# Helix-face recognition by an antibody Fv: signal recognition particle from Hyphomicrobiales

## The site and the starting design

The target is annotated as signal recognition particle, from Hyphomicrobiales; the sequence shown may be one domain of it. The binder is an antibody Fv, with a heavy chain (HC) and a light chain (LC), each numbered sequentially. Its site is mostly helical and chemically mixed. Nonpolar and aromatic target residues (F23, M26, F54, M73, M80, V99, Y103) sit among acids (D22, E24, D34, D69), a lysine (K58) and polar side chains (Q27, N31). A binder must cover the greasy patches without stranding charge or polar groups. Every structure and binding outcome below is computed by a model, not measured.

Target sequence: MNKLVMIGMTFLLLGANAQAQDFEMMQLAQNLGDVLASEEPCGLTYDQDAIAAFIADKVPADDMGFNSDLSTMTMGASYMFANMSGSQKTAHCAQTERVAKSYGFIQ

Starting design: VH: EVQLVESGGGVVQPGGSLRLSCAASGFPFEFFMMSWIRQAPGKGLEWVSGISFGRGIGYYRDSVKGRFTISRDNSRKTLYLQMNSLRAEDTAVYYCARQMQGLLFPELETYWGQGTTVTVSS VL: DIVMTQTPLSLPVTPGEPASISCRSNQDLTAEFFGVYLEWYLQKPGQSPRLLIYKVSYRASGVPDRFSGSGAGTDFTLRISRVEAEDVGVYYCMQRKKAPPTFGQGTKVDIK

Backbone model:
């Protein structure tokens, strides 16, 4: 009785944590990809060590898919940026600069 | 010009199977997370399953895990939901939805199809 | 799962008057770097849902400025400053901070 209950609780906790973590990492890859893709076209220059430190701090070491997800999202964001109007690009770059400063990628 | 068109709904007996499809157009499909969301008659909205961008990892609400399988074909811009071991509580309109791509691109907002109806009659 | 609770569930309104809908979660929805993944949707009679508000307070494309969102942490509000007849439908809040994404029960807004 007690051993079965403990095993059952362990499975539930592990399963829930794994799914929640995958979802959070996917959303991080989306948003970070947007910021990274916007560096060059917005005329920004990011601190490469700051980017590496951010990823090391936020992405678990056992998330083997994150770099592939980030590469896909960076590519998608570059594609979408290219399809913006000039006014949309201006507004997007202003927001990107604010976010990049918040993360310490620029001063 | 974003379009999401669901198909494959129908009437099945409990324990039966259906495969839903969602044909996407008007956006670069492979860069978006896609989801299935359902609404039982007279009830609220319930997220069922989602698939990440690219080749995609599927995730599911607990009540459909092991019975439903989400997949995507990026070359055909099509999202799928294979539904097995259907139950009466799976009766709903099923919507295909494109998730907002990041929070920095507001023009790429969440978009929903018109839905396809699944009825599991006992 | 994160539980989203809306109040009221039914909201009769008079055109021209303000309306508010409350949404509460049983967990803090604050994300460290990308804001709060809380959204509001409207499903008009016979239609698919559409996005109204994302990231708590940002209006989606084509949404009139009489709609506004506010809140933080676990408590969020959708406000309509002057209700119009076209605003009839069911309003849902939704979180997508953690899987599975979850909706509130819906608030049915009707003209009195």
């Amino acid at each position: 009785m007690n051993k079965l209950v403990m095993i059952g609780m362990t499975f539930l906790l592990l399963g829930a944590n794994a799914q929640a973590q995958d979802f959070e990492m996917m959303q991080l890859a989306q948003n970070l990809g947007d910021v990274l893709a916007s560096e060059e076209p917005c005329g920004l220059t990011y601190d490469q060590d700051a980017i590496a430190a951010f990823i090391a701090d936020k992405v678990p070491a056992d998330d083997m898919g994150f770099n592939s997800d980030l590469s896909t999202m960076t590519m998608g964001a570059s594609y979408m940026f290219a399809n913006m109007s000039g006014s949309q690009k201006t507004a997007h770059c202003a927001q990107t600069e604010r976010v990049a400063k918040s993360y310490g990628f620029i001063q | 010009e974003v379009q999401l068109v669901e198909s494959g709904g129908g009437v099945v007996q409990p324990g039966g199977s259906l495969r839903l499809s969602c044909a996407a157009s008007g956006f670069p499909f492979e860069f978006f997370m896609m989801s299935w969301i359902r609404q039982a008659p007279g009830k609220g909205l319930e997220w069922v399953s989602g698939i990440s961008f690219g080749r995609g990892i599927g995730y599911y609400r607990d009540s459909v895990k092991g019975r439903f399988t989400i997949s995507r074909d990026n070359s055909r811009k099509t999202l799928y939901l294979q539904m097995n071991s259907l139950r009466a509580e799976d009766t709903a309109v099923y919507y295909c939805a494109r998730q907002m791509q990041g929070l920095l691109f507001p023009e790429l907002e969440t978009y929903w199809g018109q839905g396809t109806t699944v009825t599991v009659s006992s | 799962d994160i539980v989203m609770t809306q109040t009221p569930l039914s909201l009769p309104v008079t055109p021209g008057e303000p309306a508010s809908i409350s949404c509460r979660s049983n967990q803090d929805l604050t994300a460290e770097f990308f804001g709060v993944y809380l959204e509001w949707y409207l499903q008009k009679p016979g239609q698919s849902p559409r996005l109204l508000i994302y990231k708590v307070s940002y209006r989606a494309s084509g949404v009139p400025d009489r709609f506004s969102g506010s809140g933080a942490g676990t408590d969020f509000t959708l406000r309509i400053s002057r209700v119009e007849a076209e605003d009839v439908g069911v309003y849902y809040c939704m979180q997508r901070k953690k899987a599975p994404p979850t909706f509130g029960q819906g608030t049915k807004v009707d003209i009195k």

## Light-chain CDR1 and its neighbours

The first mutant carries G to I at LC position 35, in CDR-L1, where the glycine makes no steady contact with the target. Relative to the best design so far, here the starting design, the replacement is predicted to strengthen the association with the target, and it is carried forward. LC I35 packs on target N31, probably because it offers nonpolar surface that glycine lacks.

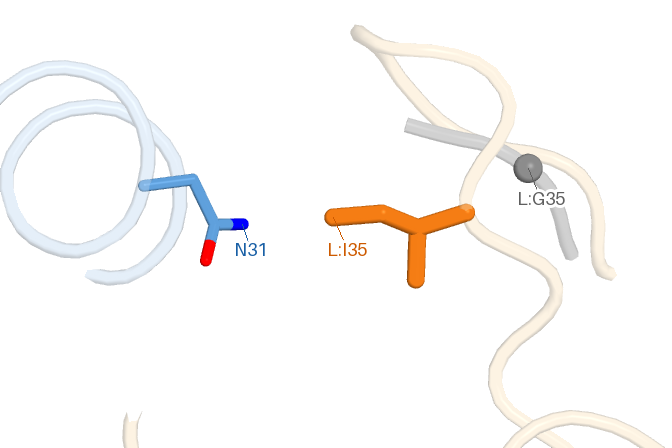
LC G to I at position 35, with the old side chain in gray, the new one in orange and target N31 in blue. Here and below, any dashes link polar atoms that lie close in one sampled model; the text counts only contacts that most of the models share.

The next mutant combines P to V at HC position 28, F to Y at HC position 105, F to Y at LC position 33 and A to P at LC position 99. HC P28 packs on target Y79 and M80, HC F105 lies near H92, and LC A99 packs on F23. LC F33 packs on N31, L32, F54, V99 and Y103, with a backbone hydrogen bond to Y103. Seemingly, the mutant's predicted affinity is lower than that of the best design so far, which stays in place. LC Y33 keeps only Y103, while HC Y105 packs on A91 and H92. A polar hydroxyl in a largely nonpolar pocket may cost binding, but the four replacements are not separated.

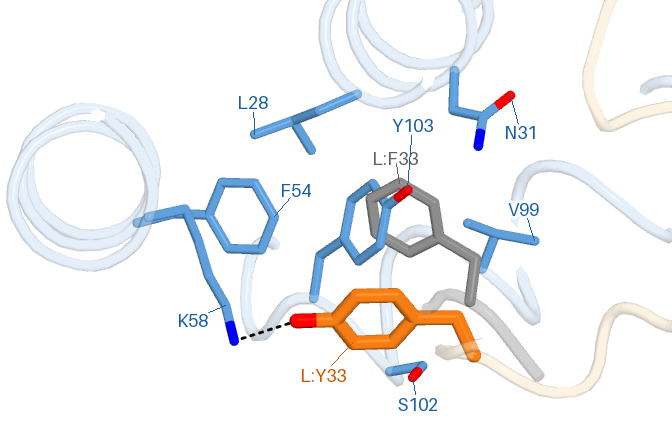
LC F to Y at position 33, with target residues including N31, F54, V99 and Y103.

F to L at LC position 33 tests the same phenylalanine alone. Following this replacement, the modelled complex shows impaired binding, and F33 is retained. LC L33 packs on target L28, F54 and Y103, but loses N31, L32, V99 and the backbone hydrogen bond. The smaller, non-aromatic side chain probably covers less of the pocket.

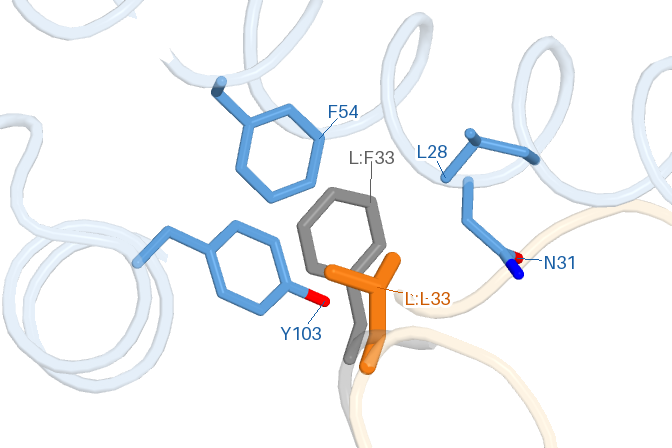
LC F to L at position 33, with the old binder laid onto the new pose, beside target L28, N31, F54 and Y103.

## Heavy-chain CDR2 and light-chain position 33

F to P at HC position 53, in CDR-H2, replaces a ring that packs on target M26, D69 and M73. The mutant is predicted to grip the target about as tightly as the best design so far, which is kept. The pose shifts: HC P53 packs on T72 and M73, and HC S52 gains a hydrogen bond to D69, while LC E32 loses its packing on L28 and K58. The new contacts may offset the lost aromatic surface.

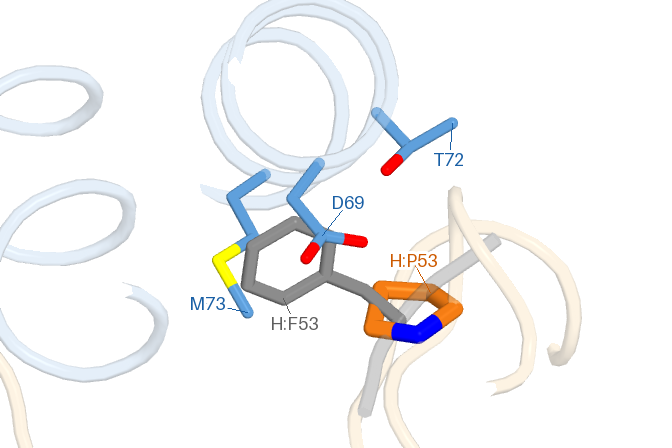
HC F to P at position 53, with the old binder laid onto the new pose, beside target D69, T72 and M73.

F to M at LC position 33 returns to the phenylalanine that reaches N31, L32, F54, V99 and Y103. With methionine in place, predicted binding is weaker than for the best design so far, and F33 stays. LC M33 holds N31 and Y103 and adds L28, but gives up F54, L32, V99 and the backbone hydrogen bond. Nonpolar character alone seems not to replace the aromatic ring.

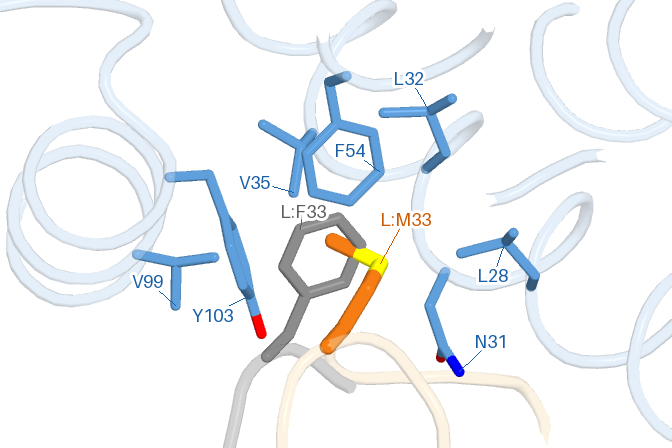
LC F to M at position 33, with target residues including N31, F54, V99 and Y103.

## Heavy-chain CDR3 and the light-chain loops

Four CDR-H3 replacements come together: G to R at HC position 102, L to G at 103, L to P at 104 and L to P at 108. G102 sits near target Q30, N31 and D34; L103 packs on N31 and makes a backbone hydrogen bond to D34; L104 packs on H92 with a backbone hydrogen bond to D34; L108 packs on M80. The computed verdict is a roughly equivalent binder, and the mutant is not carried forward. HC R102 forms a salt bridge with D34, HC G103 keeps the backbone bond to D34, and HC P108 remains on M80. The charge pairing may compensate for lost leucine packing.

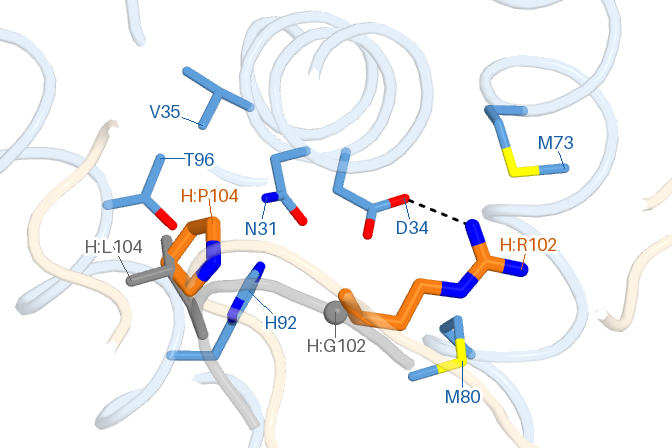
HC G to R at position 102 and L to P at position 104, with target residues including N31, D34, M80 and H92.

Another mutant joins L to Y at HC position 108 with E to I at LC position 32, K to R at LC position 97 and A to V at LC position 99. HC L108 packs on target M80. LC E32 forms a salt bridge with K58 and a hydrogen bond to Y103, LC K97 makes a backbone hydrogen bond to Q27, and LC A99 packs on F23. Relative to the best design so far, the combination is predicted to strengthen the association with the target, and all four replacements are carried forward. LC R97 adds a salt bridge with E24, LC V99 reaches Q19 as well as F23, and LC I32 packs on F54 and Y103. These gains may outweigh the lost salt bridge with K58, though no single replacement can be credited.

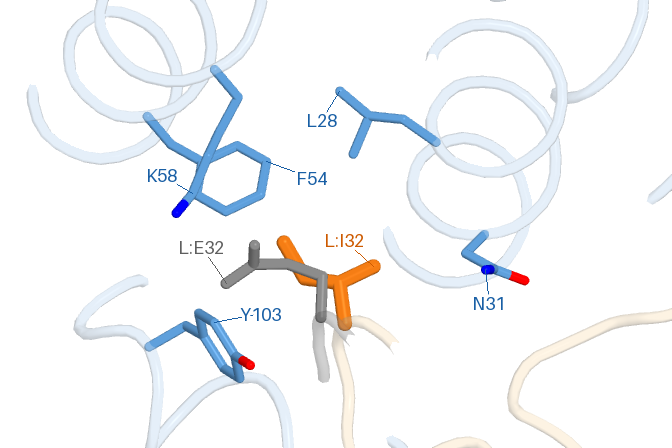
LC E to I at position 32, with target L28, N31, F54, K58 and Y103.

## Heavy-chain CDR2 and the light-chain aromatics

S to D at HC position 52, I to V at 57 and Y to L at 59 are joined by R to S at LC position 97. HC S52 and I57 only graze the target; HC Y59 packs on Q19, D22 and F23 and hydrogen-bonds to the backbone of D22; LC R97 pairs with E24. Seemingly, the mutant's predicted affinity is lower than that of the best design so far, which is unchanged. HC L59 loses the hydrogen bond, LC S97 loses the salt bridge, and HC D52 lies close to D69, where like charges should repel. The shares of these losses remain unknown.

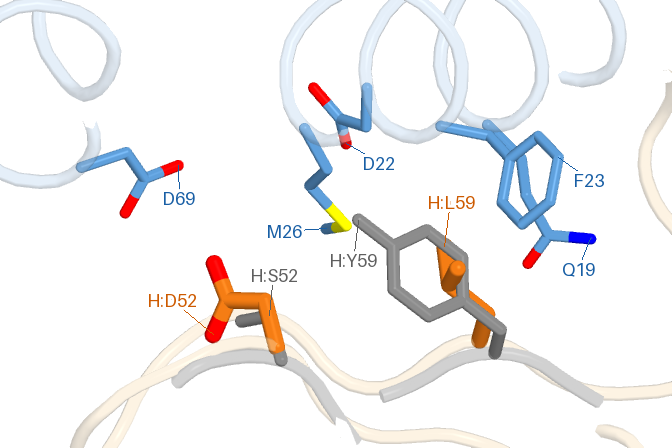
HC S to D at position 52 and Y to L at position 59, with target Q19, D22, F23, M26 and D69.

On the light chain, F to P at position 33, F to M at 34, Y to P at 37 and R to H at 97 are combined. F33 fills a pocket from target N31 to F105, F34 packs on V99, S102 and Y103, Y37 packs on Q27 and hydrogen-bonds to N31, and R97 pairs with E24. Following these replacements, the modelled complex shows severely impaired binding, and none is kept. LC P33, P37 and H97 hold no firm contact, and LC M34 packs on R98 instead. Removing three aromatic side chains together probably uncovers much of the site.

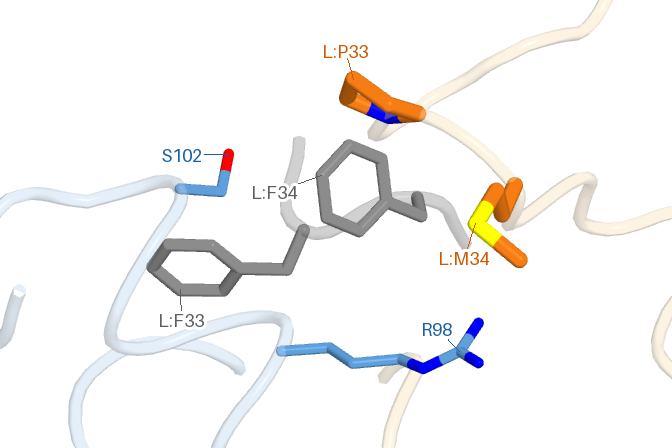
LC F to P at position 33 and F to M at position 34, with the old binder laid onto the new pose, beside target R98 and S102.

## Where both chains meet the helices

L to R at HC position 103 is combined with F to W at LC position 33, Y to T at LC position 37 and R to M at LC position 96. HC L103 packs on target D34 and makes a backbone hydrogen bond to it; LC F33 and Y37 hold the contacts just described; LC R96 makes a backbone hydrogen bond to Q27. The mutant is predicted to grip the target about as tightly as the best design so far, which stands. HC R103 forms a salt bridge with D34, LC W33 packs on E24, Q27, L28 and Y103, and LC M96 keeps its backbone bond, while LC T37 loses most contact. The new charge pair and large aromatic ring may balance the losses.

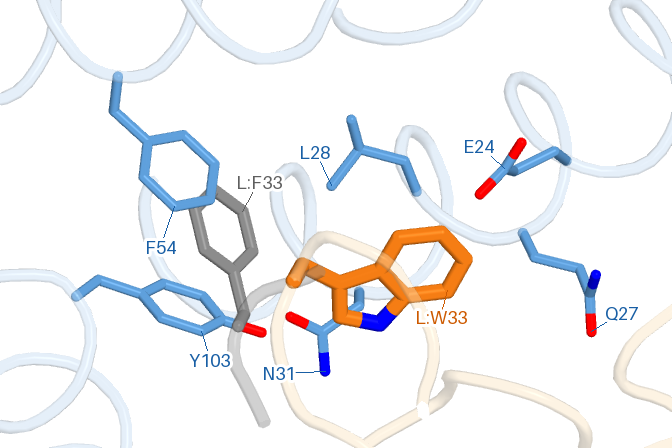
LC F to W at position 33, with the old binder laid onto the new pose, beside target residues including E24, Q27, F54 and Y103.

P to F at LC position 101, in CDR-L3, replaces a proline without steady target contact. With phenylalanine in place, predicted binding is about the same as for the best design so far, and P101 is retained. LC F101 packs on target F23, but HC M33 loses M26 and LC F34 loses V99, so the added aromatic contact may simply be offset.

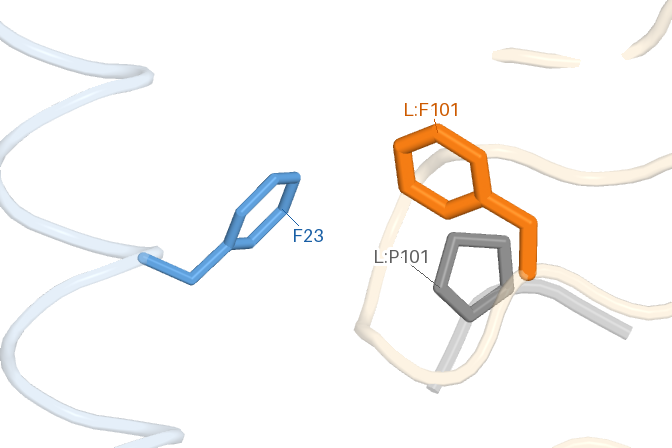
LC P to F at position 101, with target F23.

The following mutant carries F to E at HC position 31, F to Y at HC position 53, Y to V at HC position 108 and F to Y at LC position 33. HC F31 packs on target T72, M73, M75 and G76, HC F53 on M26, Q30, D69 and M73, and HC Y108 on M80; LC F33 fills its aromatic pocket. The computed verdict is a greatly impaired binder, and the best design so far remains. The model settles on no dependable arrangement, so contacts cannot explain the loss or divide it among the replacements.

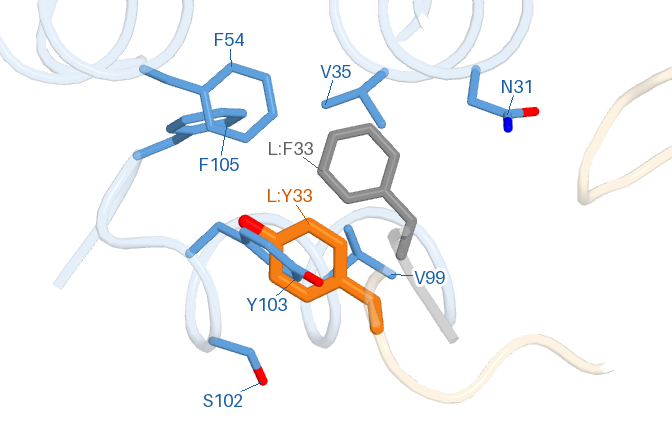
LC F to Y at position 33, with the mutant laid onto the earlier design's pose, beside target residues including N31, F54, V99 and Y103.

## Heavy-chain CDR1 and its surroundings

F to H at HC positions 31 and 32 is combined with E to D at HC position 107 and V to T at LC position 99. HC F31 packs on target T72, M73, M75 and G76, HC F32 on M80, and LC V99 on Q19 and F23; HC E107 only grazes M84. Relative to the best design so far, the combination is predicted to weaken the association with the target, and it is set aside. HC H31 merely grazes T72 and M73, HC H32 loses M80, and LC T99 keeps only F23. The more polar histidines probably suit the methionine-rich surface less well.

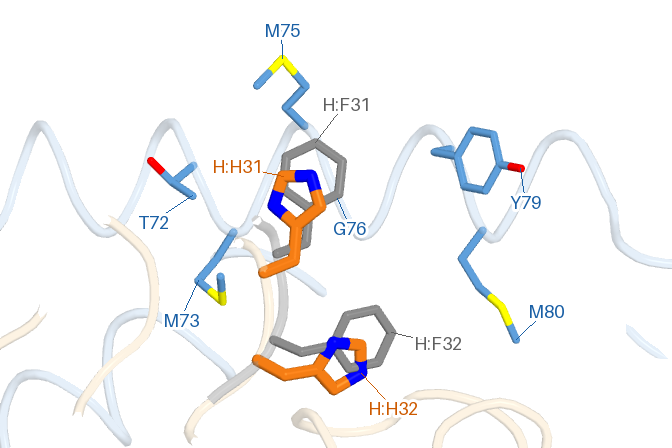
HC F to H at positions 31 and 32, with target residues including T72, M73, M75 and M80.

S to R at HC position 52, Y to N at 59, Q to E at 101 and Y to D at 108 come together. S52 grazes target M26, Y59 holds Q19, D22 and F23, Q101 hydrogen-bonds to Q30, and Y108 packs on M80. Seemingly, the mutant's predicted affinity is lower than that of the best design so far, which is kept. HC R52 gains salt bridges with D22 and D69, yet N59 retains only Q19, E101 loses its hydrogen bond and D108 leaves M80. The added charge pairing apparently does not repay the lost aromatic and polar contacts.

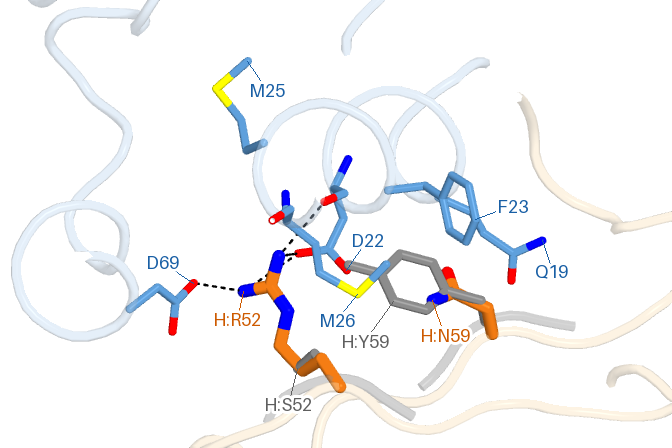
HC S to R at position 52 and Y to N at position 59, with target residues including Q19, D22, F23 and D69.

F to W at HC position 32, G to Y at 102 and L to V at 103 accompany F to Y at LC position 34. HC F32 packs on target M80, HC G102 lies near N31 and D34, HC L103 engages D34, and LC F34 packs on V99, S102 and Y103. Following these replacements, the modelled complex shows impaired binding, and the earlier residues stay. HC W32 still packs on M80, HC V103 holds D34 and adds N31, and LC Y34 gains a hydrogen bond to S102 but loses V99. With most contacts preserved, the listed changes do not clearly explain the result.

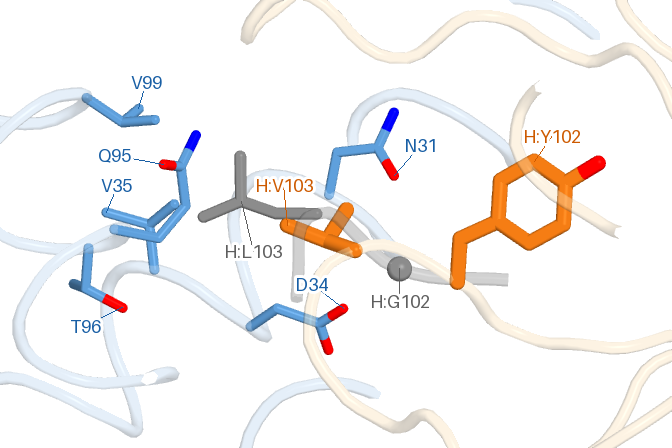
HC G to Y at position 102 and L to V at position 103, with target residues including N31, D34, V35 and V99.

F to Y at HC position 31 changes the ring that packs on target T72, M73, M75 and G76. The mutant is predicted to grip the target about as tightly as the best design so far, which remains unchanged. HC Y31 packs on the same four residues, consistent with a retained aromatic ring and little effect from the hydroxyl.

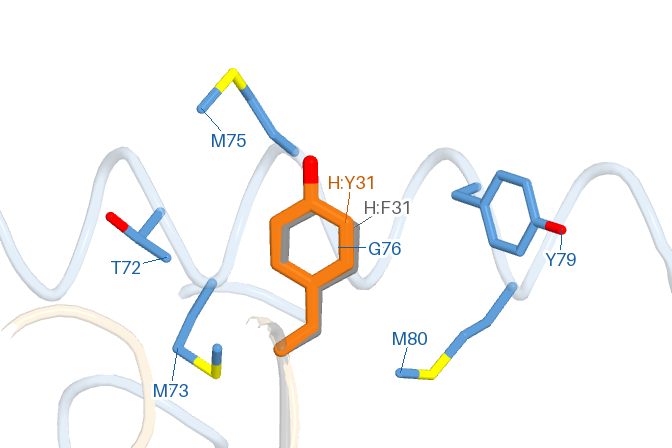
HC F to Y at position 31, with target residues including T72, M73, M75 and G76.

## The final design

The overall best is the mutant that combines LC I35 with HC Y108, LC I32, LC R97 and LC V99. It is predicted to bind far better than the starting design.

Final design: VH: EVQLVESGGGVVQPGGSLRLSCAASGFPFEFFMMSWIRQAPGKGLEWVSGISFGRGIGYYRDSVKGRFTISRDNSRKTLYLQMNSLRAEDTAVYYCARQMQGLLFPEYETYWGQGTTVTVSS VL: DIVMTQTPLSLPVTPGEPASISCRSNQDLTAIFFIVYLEWYLQKPGQSPRLLIYKVSYRASGVPDRFSGSGAGTDFTLRISRVEAEDVGVYYCMQRRKVPPTFGQGTKVDIK

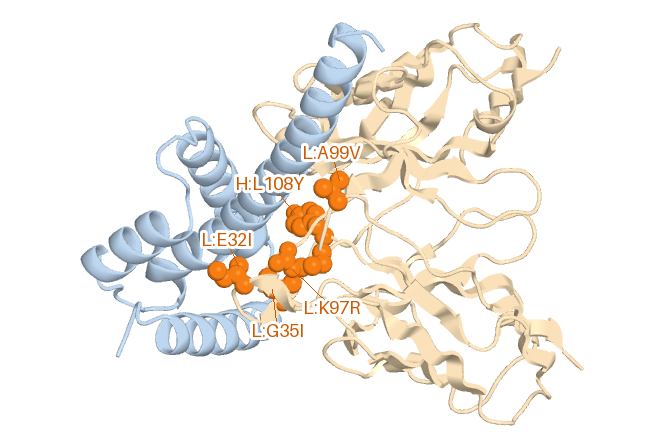
The whole final complex, with the target in pale blue, the binder in pale orange and the side chains that differ from the start as orange spheres.

## What this target wants from a binder

The predictions favor an aromatic anchor at LC position 33, set among target N31, F54, V99 and Y103. Phenylalanine serves best: leucine and methionine each weaken predicted binding on their own, and tyrosine and proline appear only in weaker combinations. Tryptophan holds level, though in company. Beside it, isoleucine at LC position 35 is a clear gain by itself. Nonpolar isoleucine at LC 32, arginine at LC 97 facing E24, and valine at LC 99 against F23 arrive in one favorable group, so their separate worth is unproven.

On the heavy chain, position 31 wants an aromatic ring over T72, M73 and M75, where phenylalanine and tyrosine perform alike. Tyrosine at 59 and a side chain that packs on M80 from position 108 also look useful, but only grouped replacements test them. Position 53 is more forgiving, since proline there costs little. Near D34, arginine at 102 or 103 is tolerated in combination and can form a salt bridge.

The predictions advise against trimming the aromatic surface of CDR-L1, and suggest caution with polar or acidic replacements where the heavy chain meets the target's methionines. An acid at HC 52 risks repulsion from D69, yet arginine there also falls within a weaker group: a new salt bridge is no guarantee of a better binder.